# Exploring a nanobody against a Rhodospirillales helix-turn-helix protein

The target is a putative DNA-binding helix-turn-helix protein from Rhodospirillales.

Target sequence, possibly a single domain: MTRDRDPDNLKAIGARLRAARLALGLTQKDLYEPLGVKAATWNHWESGKRLPDPLVMVKLKEMHGITIDWIYAGDASSLPFSLAKAVLQAAS

Starting nanobody, numbered sequentially along the chain: QVQLVETGGGLVQAGGSLRLSCVASGGSSGFFAVGWFRQAPGKERDFVAGIFLIGGGTYYQDSVKGRFTISRDNAKNTVYLQMNSLKPEDTAVYYCKAVSLSLSPDSFGTSVWGRGTLVTVSS

Folding the sequences together gives this model.
């Protein structure tokens, strides 16, 4: 692929962020408020309109174990087992 | 539409082995993960093993770790569950589930389930 900003790539990144949040049973507000992010900005990240800020994603990893490899590349090899299981179980 | 079909179930004696296959048909999809689940009579469907298609991360329920191996053949669009050292408590209908991303902001994702394949382990 020629760009990492392809709309389909951004949609996949946003959907993986949303998937991890929902697997933990959290609202967007549960994440954006403690992370100091505005509601609209968070929604743009989950909907794939903008690339999530990597420094905020580092903080998210510290808070909840959601790894950067999962968010940006879909690689679950270092994702905690409980979260990986929740992702597989939560989709209906 | 995408359909998943499990094969490889059957009757086997305790200590034996089976390999289940999960084949996706009806076109390609944006699946990012495949899981195996099982449901014994009168019980809820329980997670067994999962594989994430990017990076190849695999995960196992404690009761099957070391005995079962999940793997993928990308060329055949197939996910396998190799089941070794089978025990009577492994008796169940085994289902594969493929998970894809959802574009809906309130939806985690979408999934497709297979129809299941029966595994019976006799003592």
């Amino acid at each position: 692929m020629t760009r990492d900003r392809d709309p389909d790539n951004l949609k996949a990144i946003g959907a993986r962020l949303r998937a991890a949040r929902l697997a933990l049973g959290l609202t967007q507000k549960d994440l954006y408020e403690p992370l100091g992010v505005k509601a609209a900005t968070w929604n743009h990240w989950e909907s794939g309109k903008r690339l999530p800020d990597p420094l905020v994603m580092v903080k998210l990893k510290e808070m909840h174990g959601i790894t950067i490899d999962w968010i940006y590349a879909g690689d679950a090899s270092s994702l905690p087992f409980s979260l990986a299981k929740a992702v597989l179980q939560a989709a209906s | 539409q995408v359909q998943l079909v499990e094969t490889g179930g059957g009757l086997v004696q305790a200590g034996g082995s089976l390999r289940l296959s999960c084949v996706a048909s009806g076109g390609s999809s944006g699946f990012f993960a495949v899981g195996w689940f099982r449901q014994a009579p009168g019980k809820e469907r329980d997670f067994v093993a999962g594989i994430f298609l990017i990076g190849g991360g695999t995960y196992y329920q404690d009761s099957v770790k070391g005995r079962f191996t999940i793997s993928r053949d990308n060329a055949k669009n197939t996910v396998y569950l190799q089941m070794n050292s089978l025990k009577p408590e492994d008796t169940a209908v085994y289902y594969c589930k493929a998970v894809s991303l959802s574009l809906s902001p309130d939806s985690f994702g979408t999934s497709v389930w297979g129809r299941g394949t029966l595994v019976t382990v006799s003592s």

All structures and binding effects here are computer predictions, not measurements.

## 1. What do G55Y and G57A do together?

Their predicted effect is strongly positive, and this design becomes the template, the best so far and the basis for further changes. Both CDR2 glycines only graze the target. Tyr55 now lies against the target's Ala73, Gly74 and Asp75, while Ala57 meets its Ala76 and Ser77. Binder Ser111 also gains a hydrogen bond to the target's Ala91 backbone. This round alone cannot divide the credit.

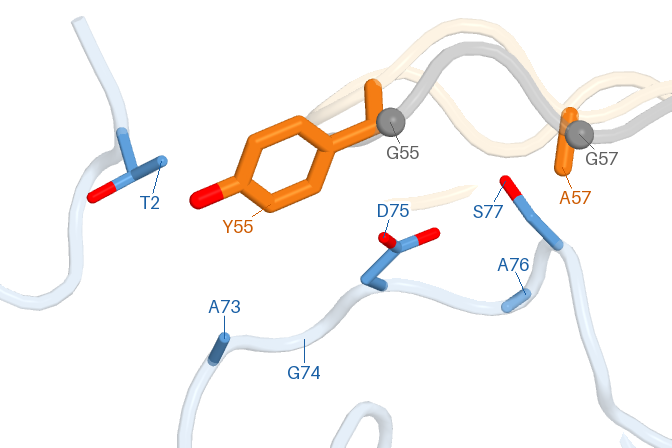
G55Y and G57A near target Ala73 to Ser77, with old side chains in gray, new ones in orange and target residues in blue. Only one of the repeated predictions is pictured each time, with dashes for its possible hydrogen bonds; the description keeps to bonds found in a majority of the models.

## 2. How does A57I fare?

This variant is expected to be a much weaker binder, so Ala57 stays. Isoleucine reaches the same target residues as alanine, Ala76 and Ser77, while binder Leu101 loses contact with target Arg16. The branched side chain may fit poorly against this loop and shift the nanobody.

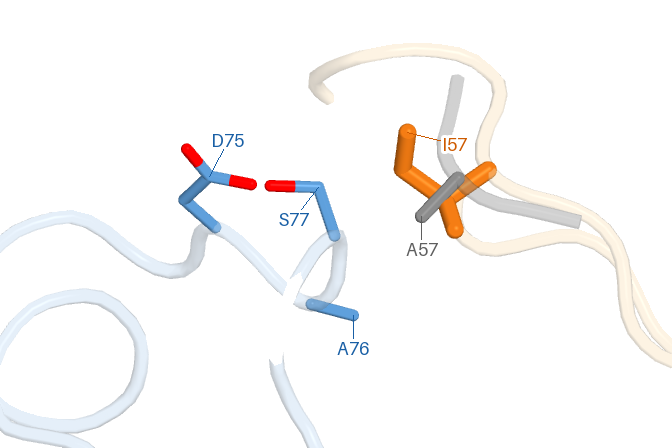
A57I beside target Asp75, Ala76 and Ser77.

## 3. What happens with G30P?

The change is predicted to be tolerated, with no clear gain, and is not kept. Neither glycine nor proline at this CDR1 position makes lasting contact with the target, which may be why stiffening the backbone matters little.

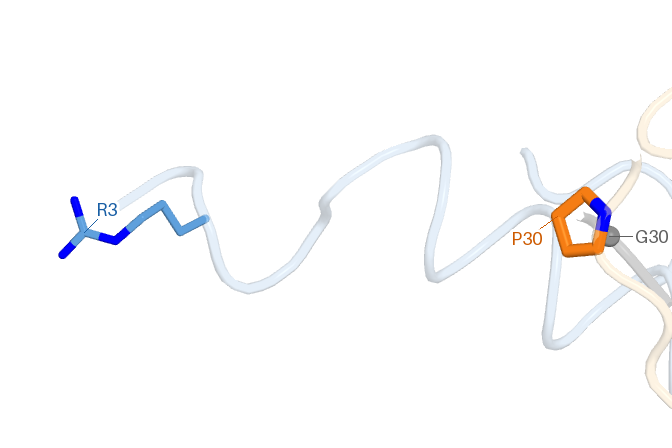
G30P with target Arg3.

## 4. What is the effect of S111L?

The predicted effect is negative, and the template keeps serine. In CDR3, Ser111 hydrogen-bonds to the backbone of the target's last residues, Ala91 and Ser92. Leucine rests against both but has no hydroxyl to offer, and binder Lys97 also loses its bond to Ala91. A new contact between binder Phe108 and target Ala23 apparently cannot compensate.

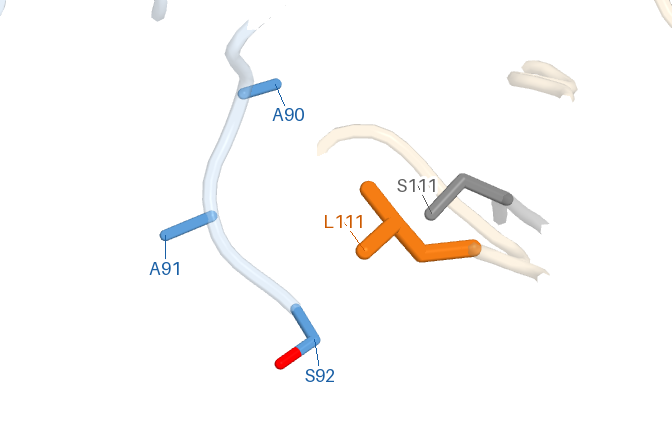
S111L near target Ala90, Ala91 and Ser92.

## 5. What does A57T do?

A weaker binder is expected, so alanine remains. Threonine touches target Ala76 and Ser77 just as alanine does, and the contacts alone do not explain the decline. Like isoleucine, it branches close to the backbone, suggesting that this spot suits a smaller, unbranched side chain.

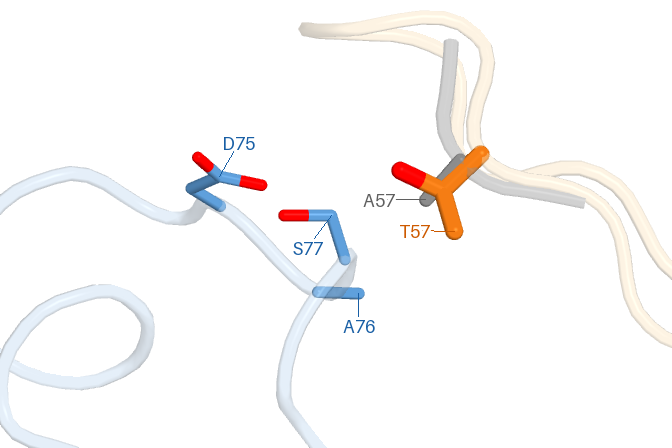
A57T beside target Asp75, Ala76 and Ser77.

## 6. How does the design respond to L101R?

The change is predicted to be highly damaging and is dropped. Leu101 in CDR3 sits against Ala15 and Arg16 on a target helix, whereas arginine merely skims Asp8, Lys11, Ala12 and Ala15. Binder Ser102 also loses its backbone hydrogen bond to target Arg18. A positive charge probably suits this lysine- and arginine-bearing helix less well than a compact hydrophobic group.

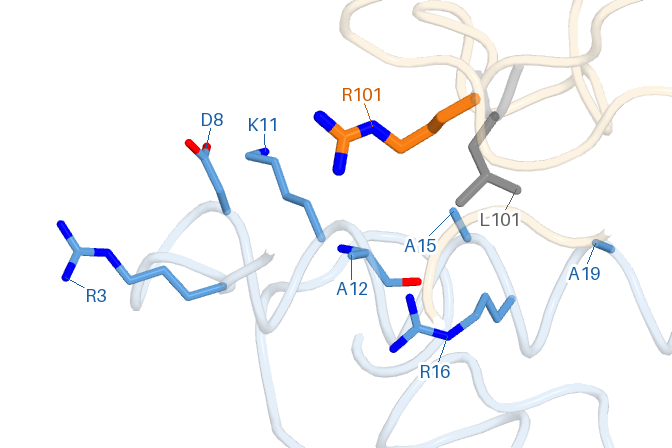
L101R with target residues including Asp8, Lys11, Ala12, Ala15 and Arg16.

## 7. What comes of Y55G?

The predicted effect is strongly negative, so Tyr55 is retained. Glycine gives up the tyrosine's packing against target Ala73, Gly74 and Asp75, and only brushes Asp75 and Ser77. Because Ala57 is still present, this reversal isolates Tyr55 as a major contributor to the template. Its flat ring plausibly suits a surface left open by the target's Gly74.

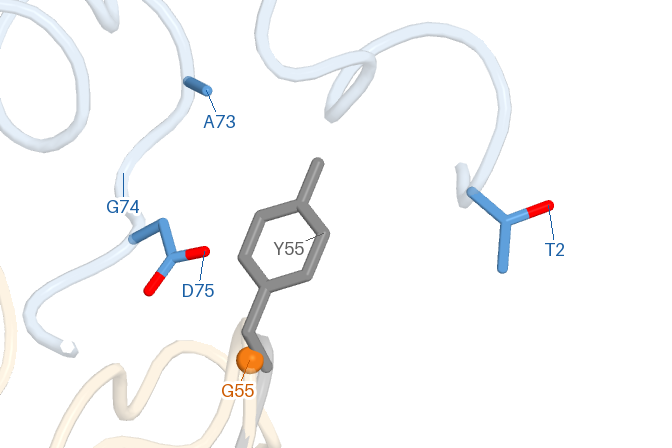
Y55G near target Thr2, Ala73, Gly74 and Asp75.

## 8. How does G30Q compare with the template?

Predicted binding is about the same, and Gly30 stays. Glutamine could form hydrogen bonds but, like glycine and proline here, finds no steady partner on the target. This position appears to lie outside the interface.

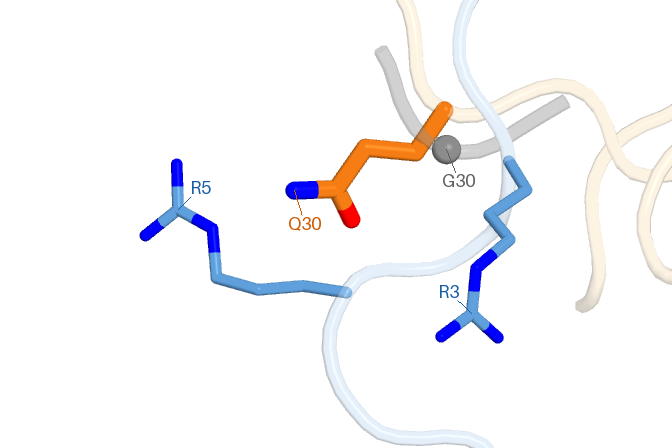
G30Q with target Arg3 and Arg5.

## 9. What does S107R do?

It is predicted to be tolerated without benefit and is not adopted. This CDR3 residue hydrogen-bonds to target Arg18 through its own backbone, and arginine preserves that bond. That probably explains why so different a side chain has so little effect.

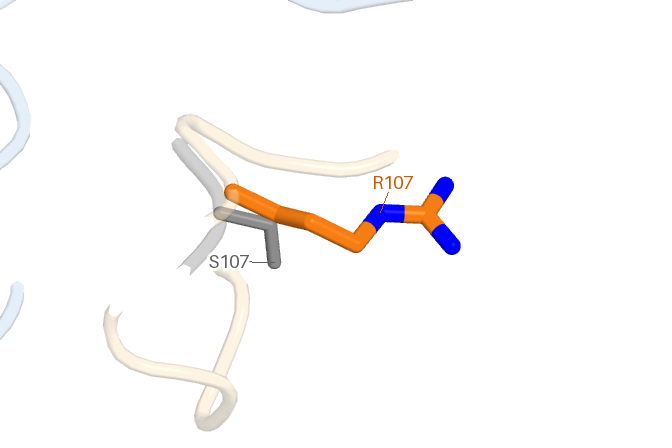
S107R, with no target residue close enough to be drawn.

## 10. What happens with I54P?

The predicted effect is neutral, leaving the template unchanged. Ile54 in CDR2 touches target Gly74, while proline makes no consistent contact. That lone contact seems to matter much less than those of neighboring Tyr55.

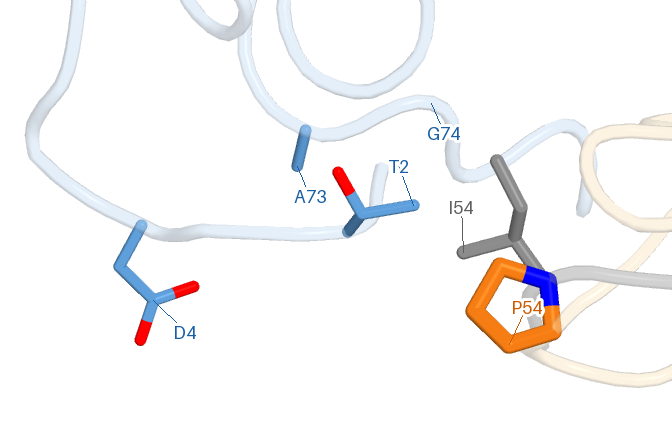
I54P near target Thr2, Asp4, Ala73 and Gly74.

## 11. How does F108R fare?

A binder of similar strength is expected, and Phe108 remains. This CDR3 ring lies against a hydrophobic target patch of Ala19, Leu22, Val87, Ala90 and Ala91, of which arginine retains only Leu22. The contacts do not explain why so much packing can be lost at so little predicted cost.

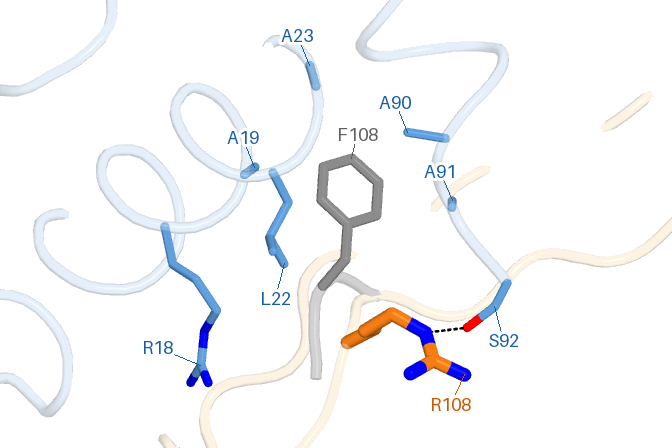
F108R with target residues including Ala19, Leu22, Ala90 and Ala91.

## 12. What is the effect of P105E?

The change is predicted to be tolerated, but offers no advantage and is set aside. Pro105 in CDR3 makes only glancing contact with target Arg18, and so does glutamate. Despite their opposite charges, no salt bridge appears.

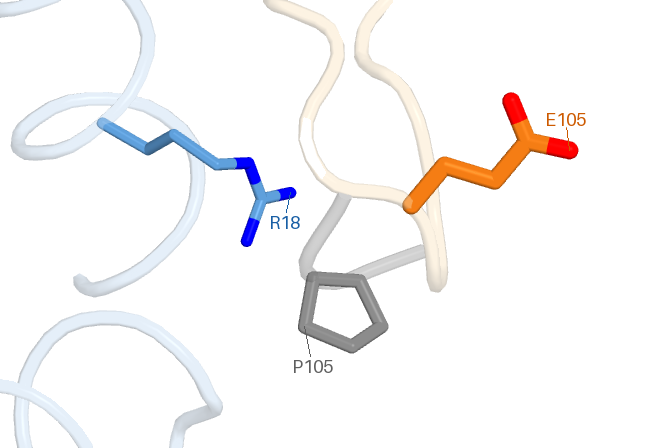
P105E beside target Arg18.

## 13. What is the effect of P105S?

The predicted effect is positive, and Ser105 joins the template. Where proline only grazes target Arg18, the serine's backbone hydrogen-bonds to it, as those of binder Ser102 and Ser107 do. Glutamate makes no such bond, so removing proline is evidently not enough. A small residue may let the loop settle closer to the arginine.

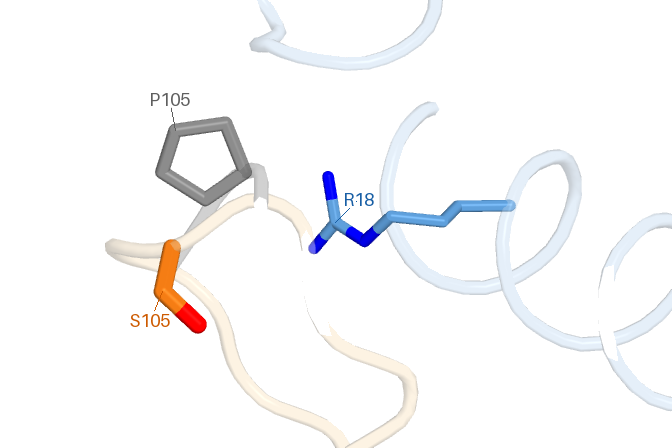
P105S beside target Arg18.

## 14. What does G109K do?

The variant is expected to be a far weaker binder and is discarded. Gly109 in CDR3 lightly touches target Ala91, while lysine has no stable contact. Binder Ser102, Ser105 and Ser107 all lose their backbone bonds to target Arg18, although binder Ile54 and Leu101 pick up target Gly74 and Ala12, respectively. Glycine may permit a loop shape that lysine cannot easily hold.

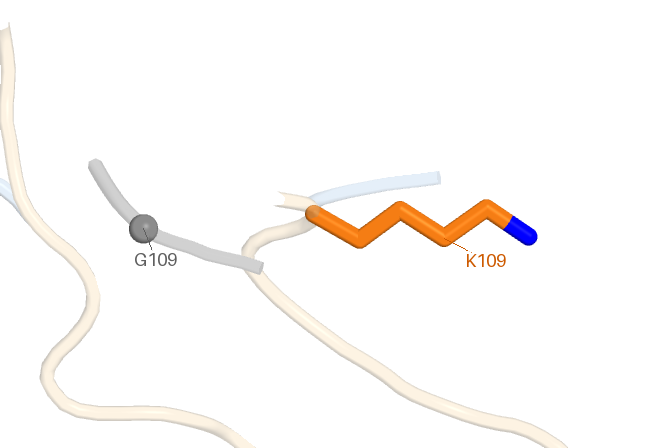
G109K, with the old binder laid onto the new pose and no target residue close enough to be drawn.

## 15. How does the design respond to V99L?

The change is predicted to be advantageous and enters the template. Val99 in CDR3 scarcely reaches target Val87 and Leu88, but the longer leucine packs against Leu88, while binder Ala33 loses contact with that residue. The extra carbon probably gives a closer hydrophobic fit to this helix.

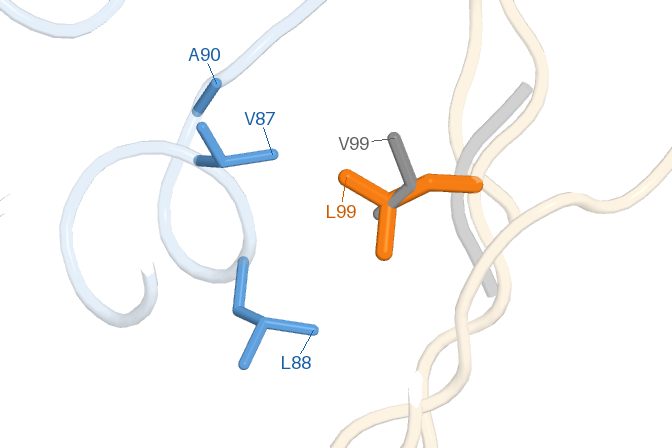
V99L near target Val87, Leu88 and Ala90.

## 16. What do G50R and S107Y do together?

The pair is predicted to be severely damaging, and neither change is kept. In the template, Gly50 in CDR2 just brushes target Leu88, and Ser107 bonds to target Arg18. The variant has no reliably modelled binding position, so its contacts are unknown. Arginine at 50 might crowd Leu88, and position 107 has already accepted a large residue, but neither change is tested alone.

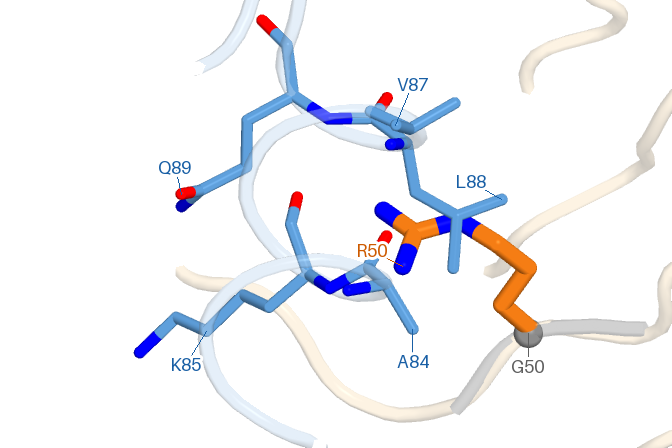
G50R, with the variant laid onto the earlier design's pose near target Ala84, Lys85, Val87, Leu88 and Gln89.

## Which design comes out on top?

The template from round 15, carrying G55Y, G57A, V99L and P105S, is expected to be a much stronger binder than the starting nanobody, and its interface is modelled with confidence.

Final sequence: QVQLVETGGGLVQAGGSLRLSCVASGGSSGFFAVGWFRQAPGKERDFVAGIFLIYGATYYQDSVKGRFTISRDNAKNTVYLQMNSLKPEDTAVYYCKALSLSLSSDSFGTSVWGRGTLVTVSS

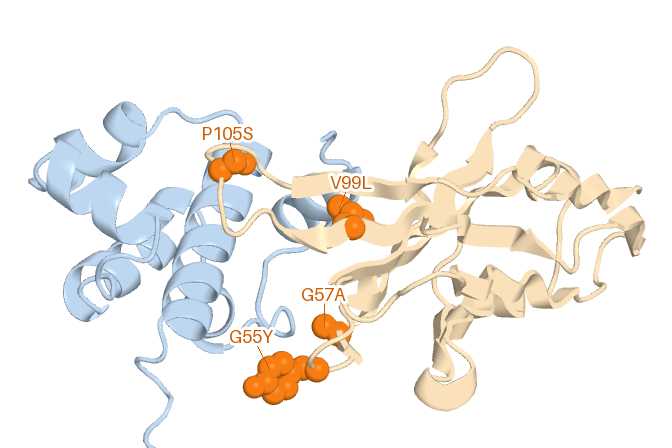
The whole final complex, with the target in pale blue, the binder in pale orange and side chains that differ from the start as orange spheres.

## What does this target want from a binder?

The predictions favor hydrophobic cover for the target's Trp70, Phe81, Ala84, Val87 and Leu88. Binder Phe32, Phe47, Phe52 and Tyr59 supply much of it, though their individual contributions are untested, and leucine at 99 improves on valine. Along the target's Ala73 to Ser77, the preference is for tyrosine at binder position 55 and a small alanine at 57.

In CDR3, the predictions favor a hydrophobic leucine at 101 and a loop that presents its backbone to target Arg18, with serine at 105 and glycine at 109. The target's chain end appears to suit polar partners, supplied by binder Ser111 and Lys97.

Binder positions 30, 54, 107 and 108 accept the single changes tried, without gain. The predictions argue against branched residues at 57, glycine at 55, arginine at 101, lysine at 109, leucine at 111, and the combination of Arg50 with Tyr107.